# Mutating a Nanobody Against a Bacterial Thioesterase Domain-Containing Protein

The target was a bacterial thioesterase domain-containing protein.

Target sequence: MFARDRFAALAGVEIVEAGKGYCTARLVIEERHLNAANVIQGGAIFTLADLAFAVASNSHGQLALAINANISFLRGESTGTLYAVATEVAEPKRIGAYDVLVTAEGGEIVARFTGVVYRKKTRIDAGDTPPAAS

Starting nanobody, numbered sequentially along its chain: EVQLQESGGGLVQAGGSLRLSCAASGRTLQIYTVGWFRQAPGKEREFVAEIKPGRGSTYYADSVKGRFTISRDNAKNTVYLQMNSLKPEDTAVYYCAALLVHKKEYDYWGQGTQVTVSS

Predicted starting complex, target first:
Amino acid sequence: MFARDRFAALAGVEIVEAGKGYCTARLVIEERHLNAANVIQGGAIFTLADLAFAVASNSHGQLALAINANISFLRGESTGTLYAVATEVAEPKRIGAYDVLVTAEGGEIVARFTGVVYRKKTRIDAGDTPPAAS
Amino acid sequence: EVQLQESGGGLVQAGGSLRLSCAASGRTLQIYTVGWFRQAPGKEREFVAEIKPGRGSTYYADSVKGRFTISRDNAKNTVYLQMNSLKPEDTAVYYCAALLVHKKEYDYWGQGTQVTVSS
């Protein structure tokens, strides 16, 4: 359950919409997110993108563990709402790949994030309890 | 800004098939819900189908369910509408439109492609 991500909650990241292989999350920029130059801190942007990536990659009912994540920061923002749109690059298999675009409200690209997961056979959709071996 | 160009329209006999394409430029469709709309002469523009980002959910008007399929190819920055079992009442100009994922209305529209279904 991604509502239990305490660090994302501390940062103020919220899930807007989720489905199989995708997630939109948002972050309303507040003063506490700003760096010394009065623009949003890269760590806050990463946290936003990372939550969207985690939700999208775990959306198939299998536990997916991140093994790589990269972000490029393309534009500074000081106010408003940022949106992270995570989408699946290919059919889900053992190795899943995801793109996350972080945008301002008008769709301007603020950051690009890529992530890779390893999918375990463990299921997470049955109340977070793996099925017993039969 | 995203720019949309439809193609694939034409004349087809009833019962036939066509595939429409909506190619985007300027921005990736990855951050948009994409929809198809149509407008027959003398009628209001009506919703046909939409697809959410990624491997997202699809939605169809009742009049086309089971006959039309919307799909997305993000690598080609293109959305498709496969139209099967076409009927004369499907005759219209078909428009592709894009909705930025957090917005409520489609703000970006193509110029349209004519589909004519003859008996």
């Amino acid at each position: 359950m991604f509502a239990r991500d305490r660090f994302a909650a501390l940062a103020g990241v919220e899930i807007v919409e989720a489905g199989k292989g995708y997630c939109t999350a948002r972050l309303v920029i507040e003063e506490r997110h700003l760096n010394a130059a009065n623009v949003i801190q890269g760590g806050a942007i990463f946290t936003l993108a990372d939550l969207a990536f985690a939700v999208a990659s775990n959306s198939h009912g299998q536990l997916a563990l991140a093994i790589n994540a990269n972000i490029s920061f393309l534009r500074g923002e000081s106010t408003g709402t940022l949106y992270a749109v995570a989408t699946e690059v290919a059919e889900p298999k053992r190795i899943g790949a995801y793109d996350v675009l972080v945008t301002a409200e008008g769709g301007e690209i603020v950051a690009r994030f890529t992530g890779v997961v390893y999918r375990k056979k463990t299921r997470i959709d049955a109340g977070d309890t793996p099925p017993a071996a039969s | 800004e995203v720019q949309l160009q439809e193609s694939g329209g034409g004349l087809v006999q009833a019962g036939g098939s066509l595939r429409l394409s909506c190619a985007a430029s300027g921005r990736t469709l990855q951050i948009y819900t994409v929809g198809w709309f149509r407008q027959a002469p003398g009628k209001e523009r009506e919703f046909v189908a939409e697809i959410k980002p990624g491997r997202g959910s699809t939605y169809y008007a009742d009049s086309v369910k089971g006959r039309f399929t919307i799909s997305r190819d993000n690598a080609k920055n293109t959305v498709y509408l496969q139209m099967n079992s076409l009927k004369p009442e499907d005759t219209a100009v078909y428009y592709c439109a894009a909705l930025l994922v957090h917005k409520k209305e489609y703000d970006y529209w193509g110029q349209g492609t004519q589909v004519t279904v003859s008996s």

All structures and outcomes described here were computed, by predicting each complex and scoring its interface, and none was measured.

## 1. Arg27→Ile + Lys52→Arg

With Arg27→Ile + Lys52→Arg, predicted binding was greatly reduced from that of the starting sequence. Arg27 in CDR1 had hydrogen-bonded to the backbone of target Gly106 and rested against Gly107, while Lys52 in CDR2 had formed a salt bridge with target Glu17. An isoleucine side chain cannot hydrogen-bond, a plausible cost, but the candidate could not be placed reliably and neither mutation was tested alone.

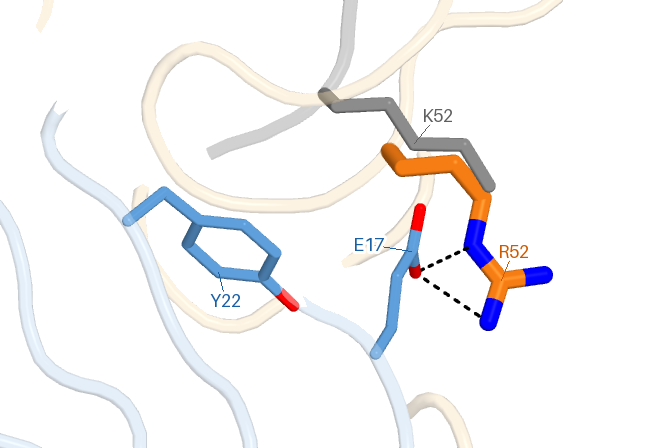
Lys52→Arg beside target Glu17 and Tyr22, with the old side chain gray, the new one orange and target residues blue. Each close-up shows one of several predicted models, with close polar atoms joined by dashes; the text goes by what most predictions agree on, which may be fewer bonds.

## 2. Pro53→Leu + Ser57→Arg

The CDR2 pair Pro53→Leu + Ser57→Arg was far inferior by the score. Pro53 had only grazed target Tyr22, Val85 and Thr87, and Ser57 had made no lasting contact. No dependable binding geometry emerged, which those sparse contacts did not explain.

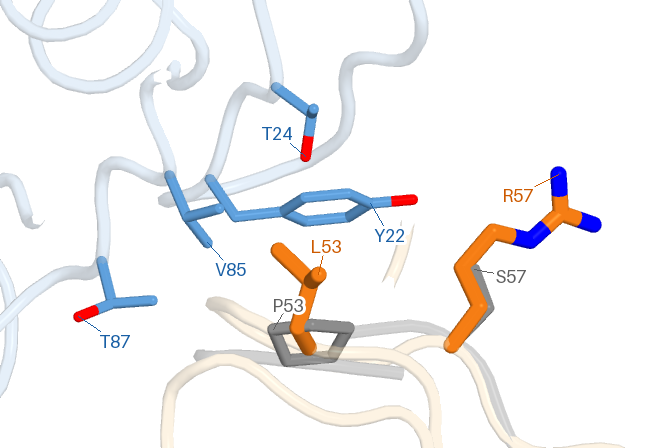
Pro53→Leu + Ser57→Arg overlaid on the parent's pose, with target Tyr22, Thr24, Val85 and Thr87.

## 3. Lys103→Asn

Lys103→Asn, in CDR3, was predicted to bind much worse, and the nanobody's position became uncertain. Lys103 had made only marginal contact with target Glu105. Because opposite charges attract at a distance, its positive charge may have mattered more than that contact suggested.

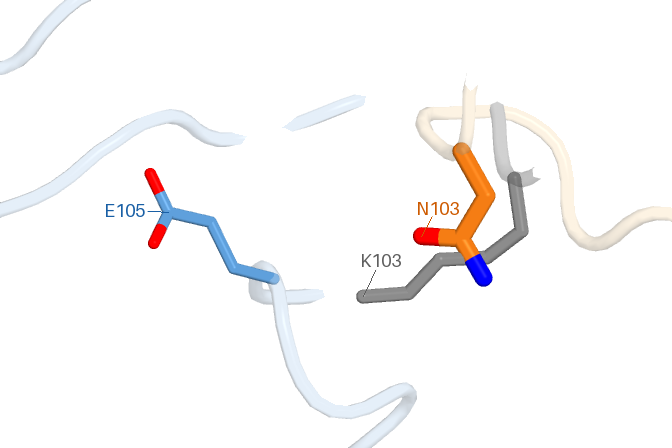
Lys103→Asn near target Glu105.

## 4. Thr33→Ala + Pro53→Arg

Combining Thr33→Ala + Pro53→Arg sharply reduced predicted binding. Thr33 in CDR1 had lacked a consistent partner, and Pro53 had only brushed the target's strands. The candidate yielded no trustworthy complex, so the cause remained unresolved, and the starting design was still the parent sequence.

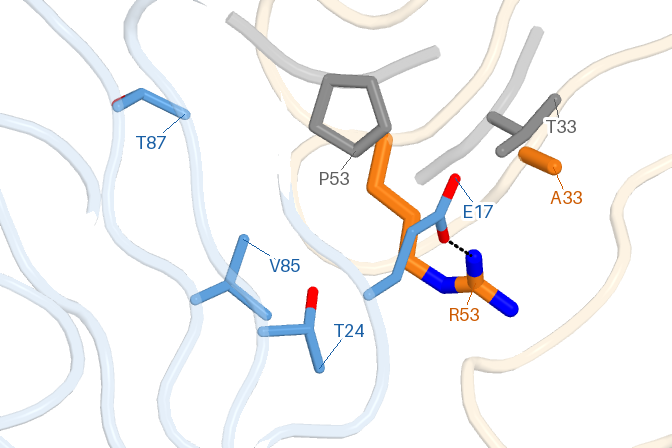
Thr33→Ala + Pro53→Arg with target Glu17, Thr24, Val85 and Thr87.

## 5. Pro53→Leu + Arg55→Lys

Pro53→Leu + Arg55→Lys was superior by the score and became the parent sequence. Arg55 had formed salt bridges with target Glu88 and Glu91. Lys55 instead lay against target Glu17 and Tyr22, pairing its charge with Glu17, while Leu53 made no persistent contact. In CDR1, Thr28 gained contact with target Leu101, and Ile31 lost contact with target Thr103.

The shift of CDR2's charge toward Glu17 may have helped, although removing proline also frees the backbone, and the two effects could not be separated.

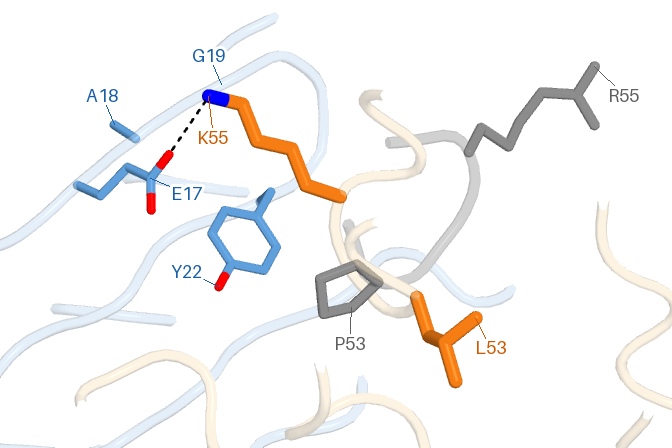
Pro53→Leu + Arg55→Lys near target Glu17, Ala18, Gly19 and Tyr22, with the old binder overlaid on the new pose.

## 6. Gly54→Trp + His102→Tyr

After Gly54→Trp + His102→Tyr, predicted binding was essentially unchanged, and the parent sequence was retained. Trp54 leaned on target Tyr22, which glycine had scarcely reached. Tyr102 kept histidine's contact with target Tyr83 and added packing against Glu105, exchanging a hydrogen bond to the Glu105 backbone for bonds to target Thr103 and the Ala104 backbone. Binder Val101 also met target Val85.

Losses elsewhere may have offset these gains: binder Lys52 gave up its salt bridge with Glu17, and binder Thr28 and Leu100 parted from target Leu101 and Gly106, respectively.

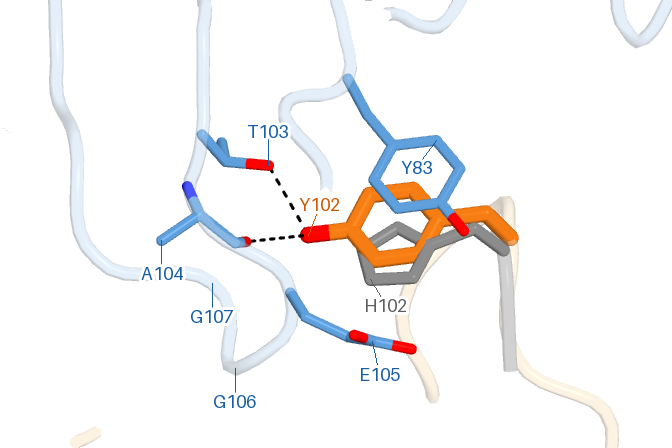
His102→Tyr between target Tyr83 and the segment from Thr103 to Gly107.

## 7. His102→Trp + Tyr108→Gln

The candidate carrying His102→Trp + Tyr108→Gln was predicted to bind better, and both mutations were carried forward. Trp102 preserved the contact with target Tyr83 and the hydrogen bond to the Glu105 backbone, and it also packed against Glu105. Binder position 108 had no steady partner before or after, and Thr28 lost contact with target Leu101.

Tryptophan, like histidine, offers a ring NH, but on a broader surface. That made it the likelier contributor, though an indirect effect of Gln108 was not excluded.

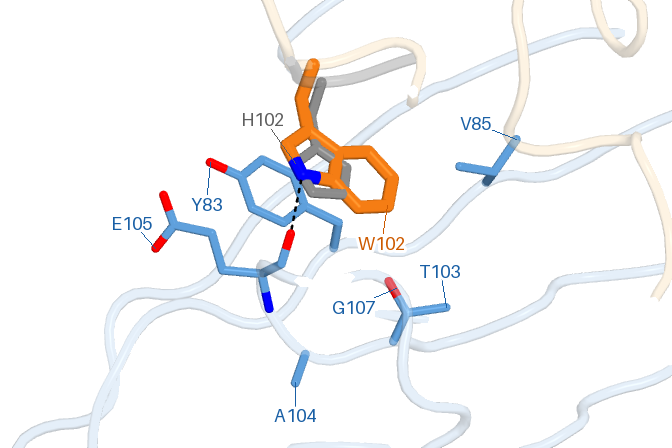
His102→Trp among target Tyr83, Val85, Thr103 and Glu105.

## 8. Lys103→Trp

Lys103→Trp proved far inferior to the new parent sequence by the score, and no reliable complex was found. Lysine had again been just within reach of target Glu105. A small polar replacement and a large aromatic one had now fared alike, suggesting that the lost charge was the common cause.

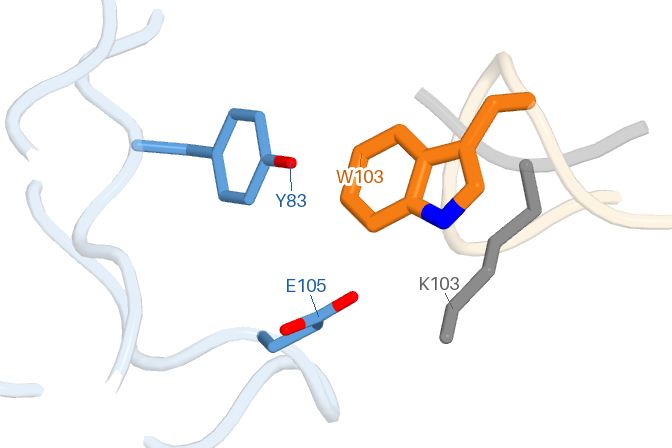
Lys103→Trp overlaid on the parent's pose, beside target Tyr83 and Glu105.

## 9. Ile31→Asn + Leu100→Glu

Ile31→Asn + Leu100→Glu greatly reduced predicted binding and left the nanobody without a well-defined placement. Ile31 had nestled against target Val85 and Leu101, and Leu100 had covered target Gly106 and Gly107. Polar groups are costly to strip of water, and these surfaces probably offered little in return, though either mutation could have been responsible.

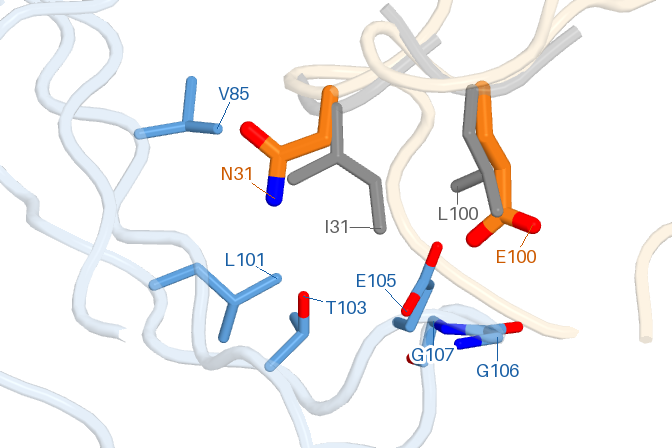
Ile31→Asn + Leu100→Glu overlaid on the parent's pose, with target Val85, Leu101, Gly106 and Gly107.

## 10. Gly54→Glu + Leu100→Ile

The nanobody with Gly54→Glu + Leu100→Ile was predicted to bind much worse. Where glycine had lightly touched target Tyr22 and Thr87, Glu54 contacted Val85 and brought a negative charge close to target Glu17, whose salt bridge with binder Lys52 disappeared. Ile100, branched nearer its backbone than leucine, only skimmed the target loop from Glu105 to Gly107. Both repulsion and looser packing may have contributed.

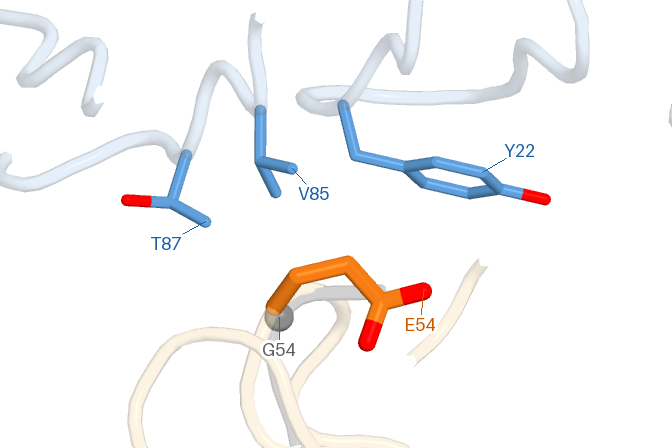
Gly54→Glu with target Tyr22, Val85 and Thr87.

## 11. Gly54→Glu

On its own, Gly54→Glu was also far inferior by the score. Glu54 now rested on target Tyr22, but it again approached Glu17, and binder Lys52 again lost its salt bridge. Candidate 6 had accommodated a bulky neutral residue here and lost the same bridge with little net change, so repulsion between the carboxylates seemed a better explanation than size.

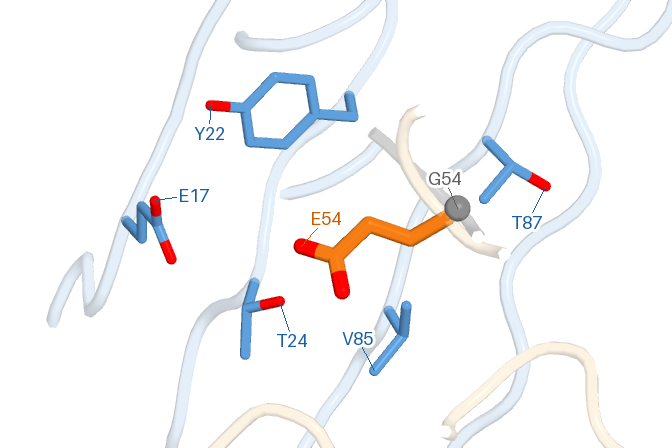
Gly54→Glu near target Glu17, Tyr22, Thr24, Val85 and Thr87.

## 12. Leu100→Asp

With Leu100→Asp, predicted binding was severely reduced, and the docking geometry was uncertain. Leucine had lain across target Gly106 and Gly107, where the absence of side chains leaves the backbone open to close packing. Aspartate, short and charged, probably covered that surface poorly and may also have been repelled by target Glu105.

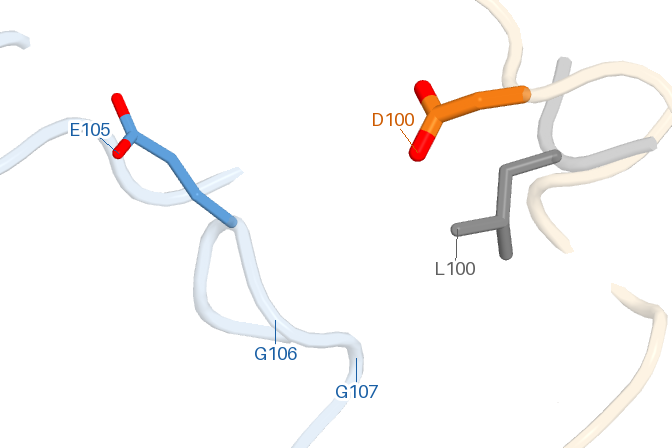
Leu100→Asp beside target Glu105, Gly106 and Gly107.

## 13. Ile31→Tyr + Trp102→Tyr

Ile31→Tyr + Trp102→Tyr was predicted to bind far worse, with no convincing orientation on the target. Ile31 had contacted target Val85 and Leu101, while Trp102 had engaged target Tyr83 and Glu105. Since Tyr102 had been tolerated in candidate 6, crowding by the larger Tyr31 was a reasonable suspicion, but losing tryptophan could also have counted.

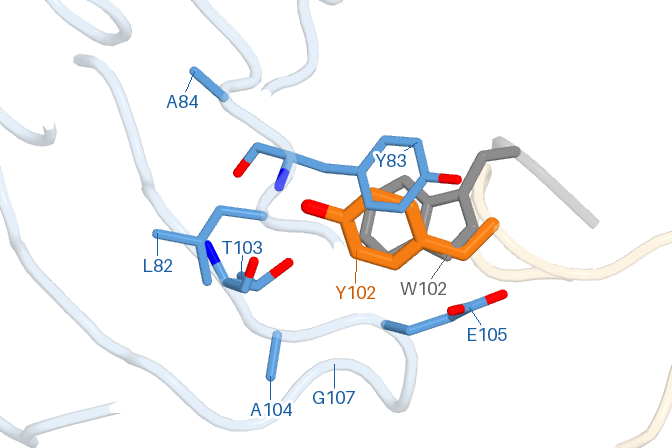
Trp102→Tyr overlaid on the parent's pose, near target Tyr83, Thr103, Ala104 and Glu105.

## 14. Ser57→Arg

Ser57→Arg improved predicted binding and entered the parent sequence. Whereas serine had made no lasting contact, the long arginine side chain formed a salt bridge with target Glu17 and lay against Tyr22. Binder Lys55 relinquished those same interactions and gained a backbone-to-backbone hydrogen bond with target Lys20, while binder Leu53 settled onto target Tyr22 and Thr87.

Leu53 and Arg57 had scored very poorly together in candidate 2, so their value depended on the surrounding sequence. Having Lys55 nearby may have made the difference, although binder positions 102 and 108 had also changed.

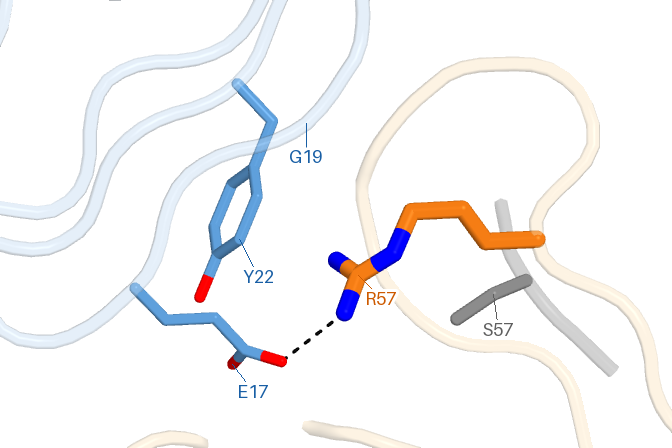
Ser57→Arg with target Glu17, Gly19 and Tyr22.

## 15. Ile31→Ser + Leu100→Gln

The pair Ile31→Ser + Leu100→Gln was far inferior by the score and gave no credible complex. In the parent sequence, Ile31 had packed against target Val85, Leu101 and Thr103, and Leu100 against target Gly106 and Gly107. Both replacements were polar but neutral, suggesting that losing hydrophobic packing at one or both sites was damaging even without added charge.

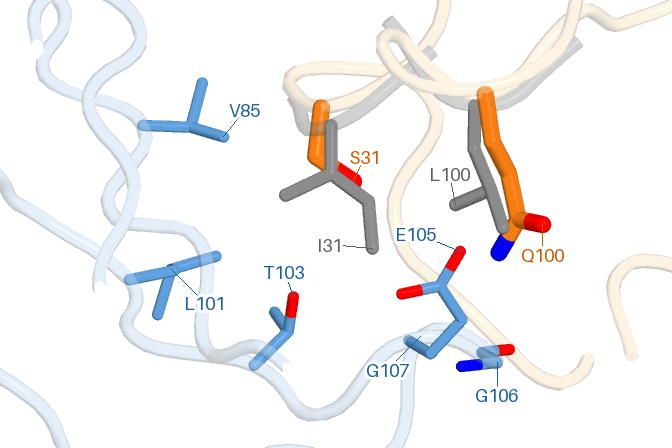
Ile31→Ser + Leu100→Gln overlaid on the parent's pose, with target Val85, Leu101, Thr103, Gly106 and Gly107.

## What the predictions favored

The best design was candidate 14, which carried Pro53→Leu + Arg55→Lys + Ser57→Arg + His102→Trp + Tyr108→Gln. It was predicted to bind far better than the starting nanobody, through a confidently modelled interface.

Final sequence: EVQLQESGGGLVQAGGSLRLSCAASGRTLQIYTVGWFRQAPGKEREFVAEIKLGKGRTYYADSVKGRFTISRDNAKNTVYLQMNSLKPEDTAVYYCAALLVWKKEYDQWGQGTQVTVSS

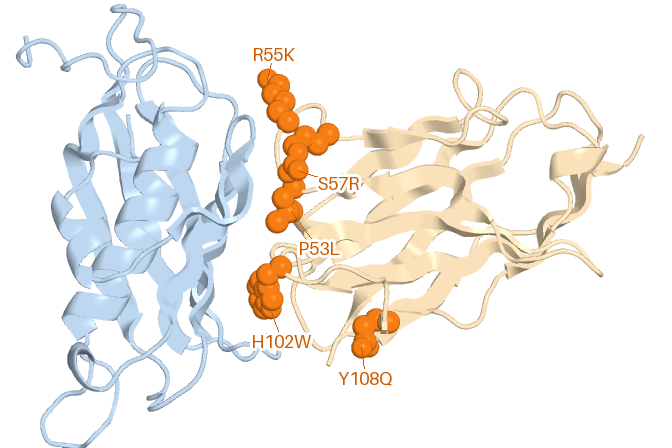
The final complex, with the target pale blue, the binder pale orange and side chains that differ from the start as orange spheres.

The predictions favored hydrophobic side chains over the target's strands and glycine loop: Ile31 against target Val85, Leu101 and Thr103, Val101 against target Thr24 and Val85, and Leu100 across target Gly106 and Gly107. At binder position 102, they appeared to prefer a broad aromatic ring that could cover target Tyr83 while hydrogen-bonding to the Glu105 backbone. Binder Arg27 and Gln30 supplied further hydrogen bonds, to the target's Gly106 backbone and Thr87, respectively.

Around this packing, they favored basic residues facing the target's glutamates, with Arg57 pairing with Glu17, Lys55 with Glu91 and Lys103 with Glu105. In that setting, binder Leu53 added nonpolar contact with target Tyr22 and Thr87.

They disfavored acidic residues at binder positions 54 and 100 and the replacement of Lys103. Candidates that altered Arg27 or Ile31 also scored poorly, though always alongside a second mutation.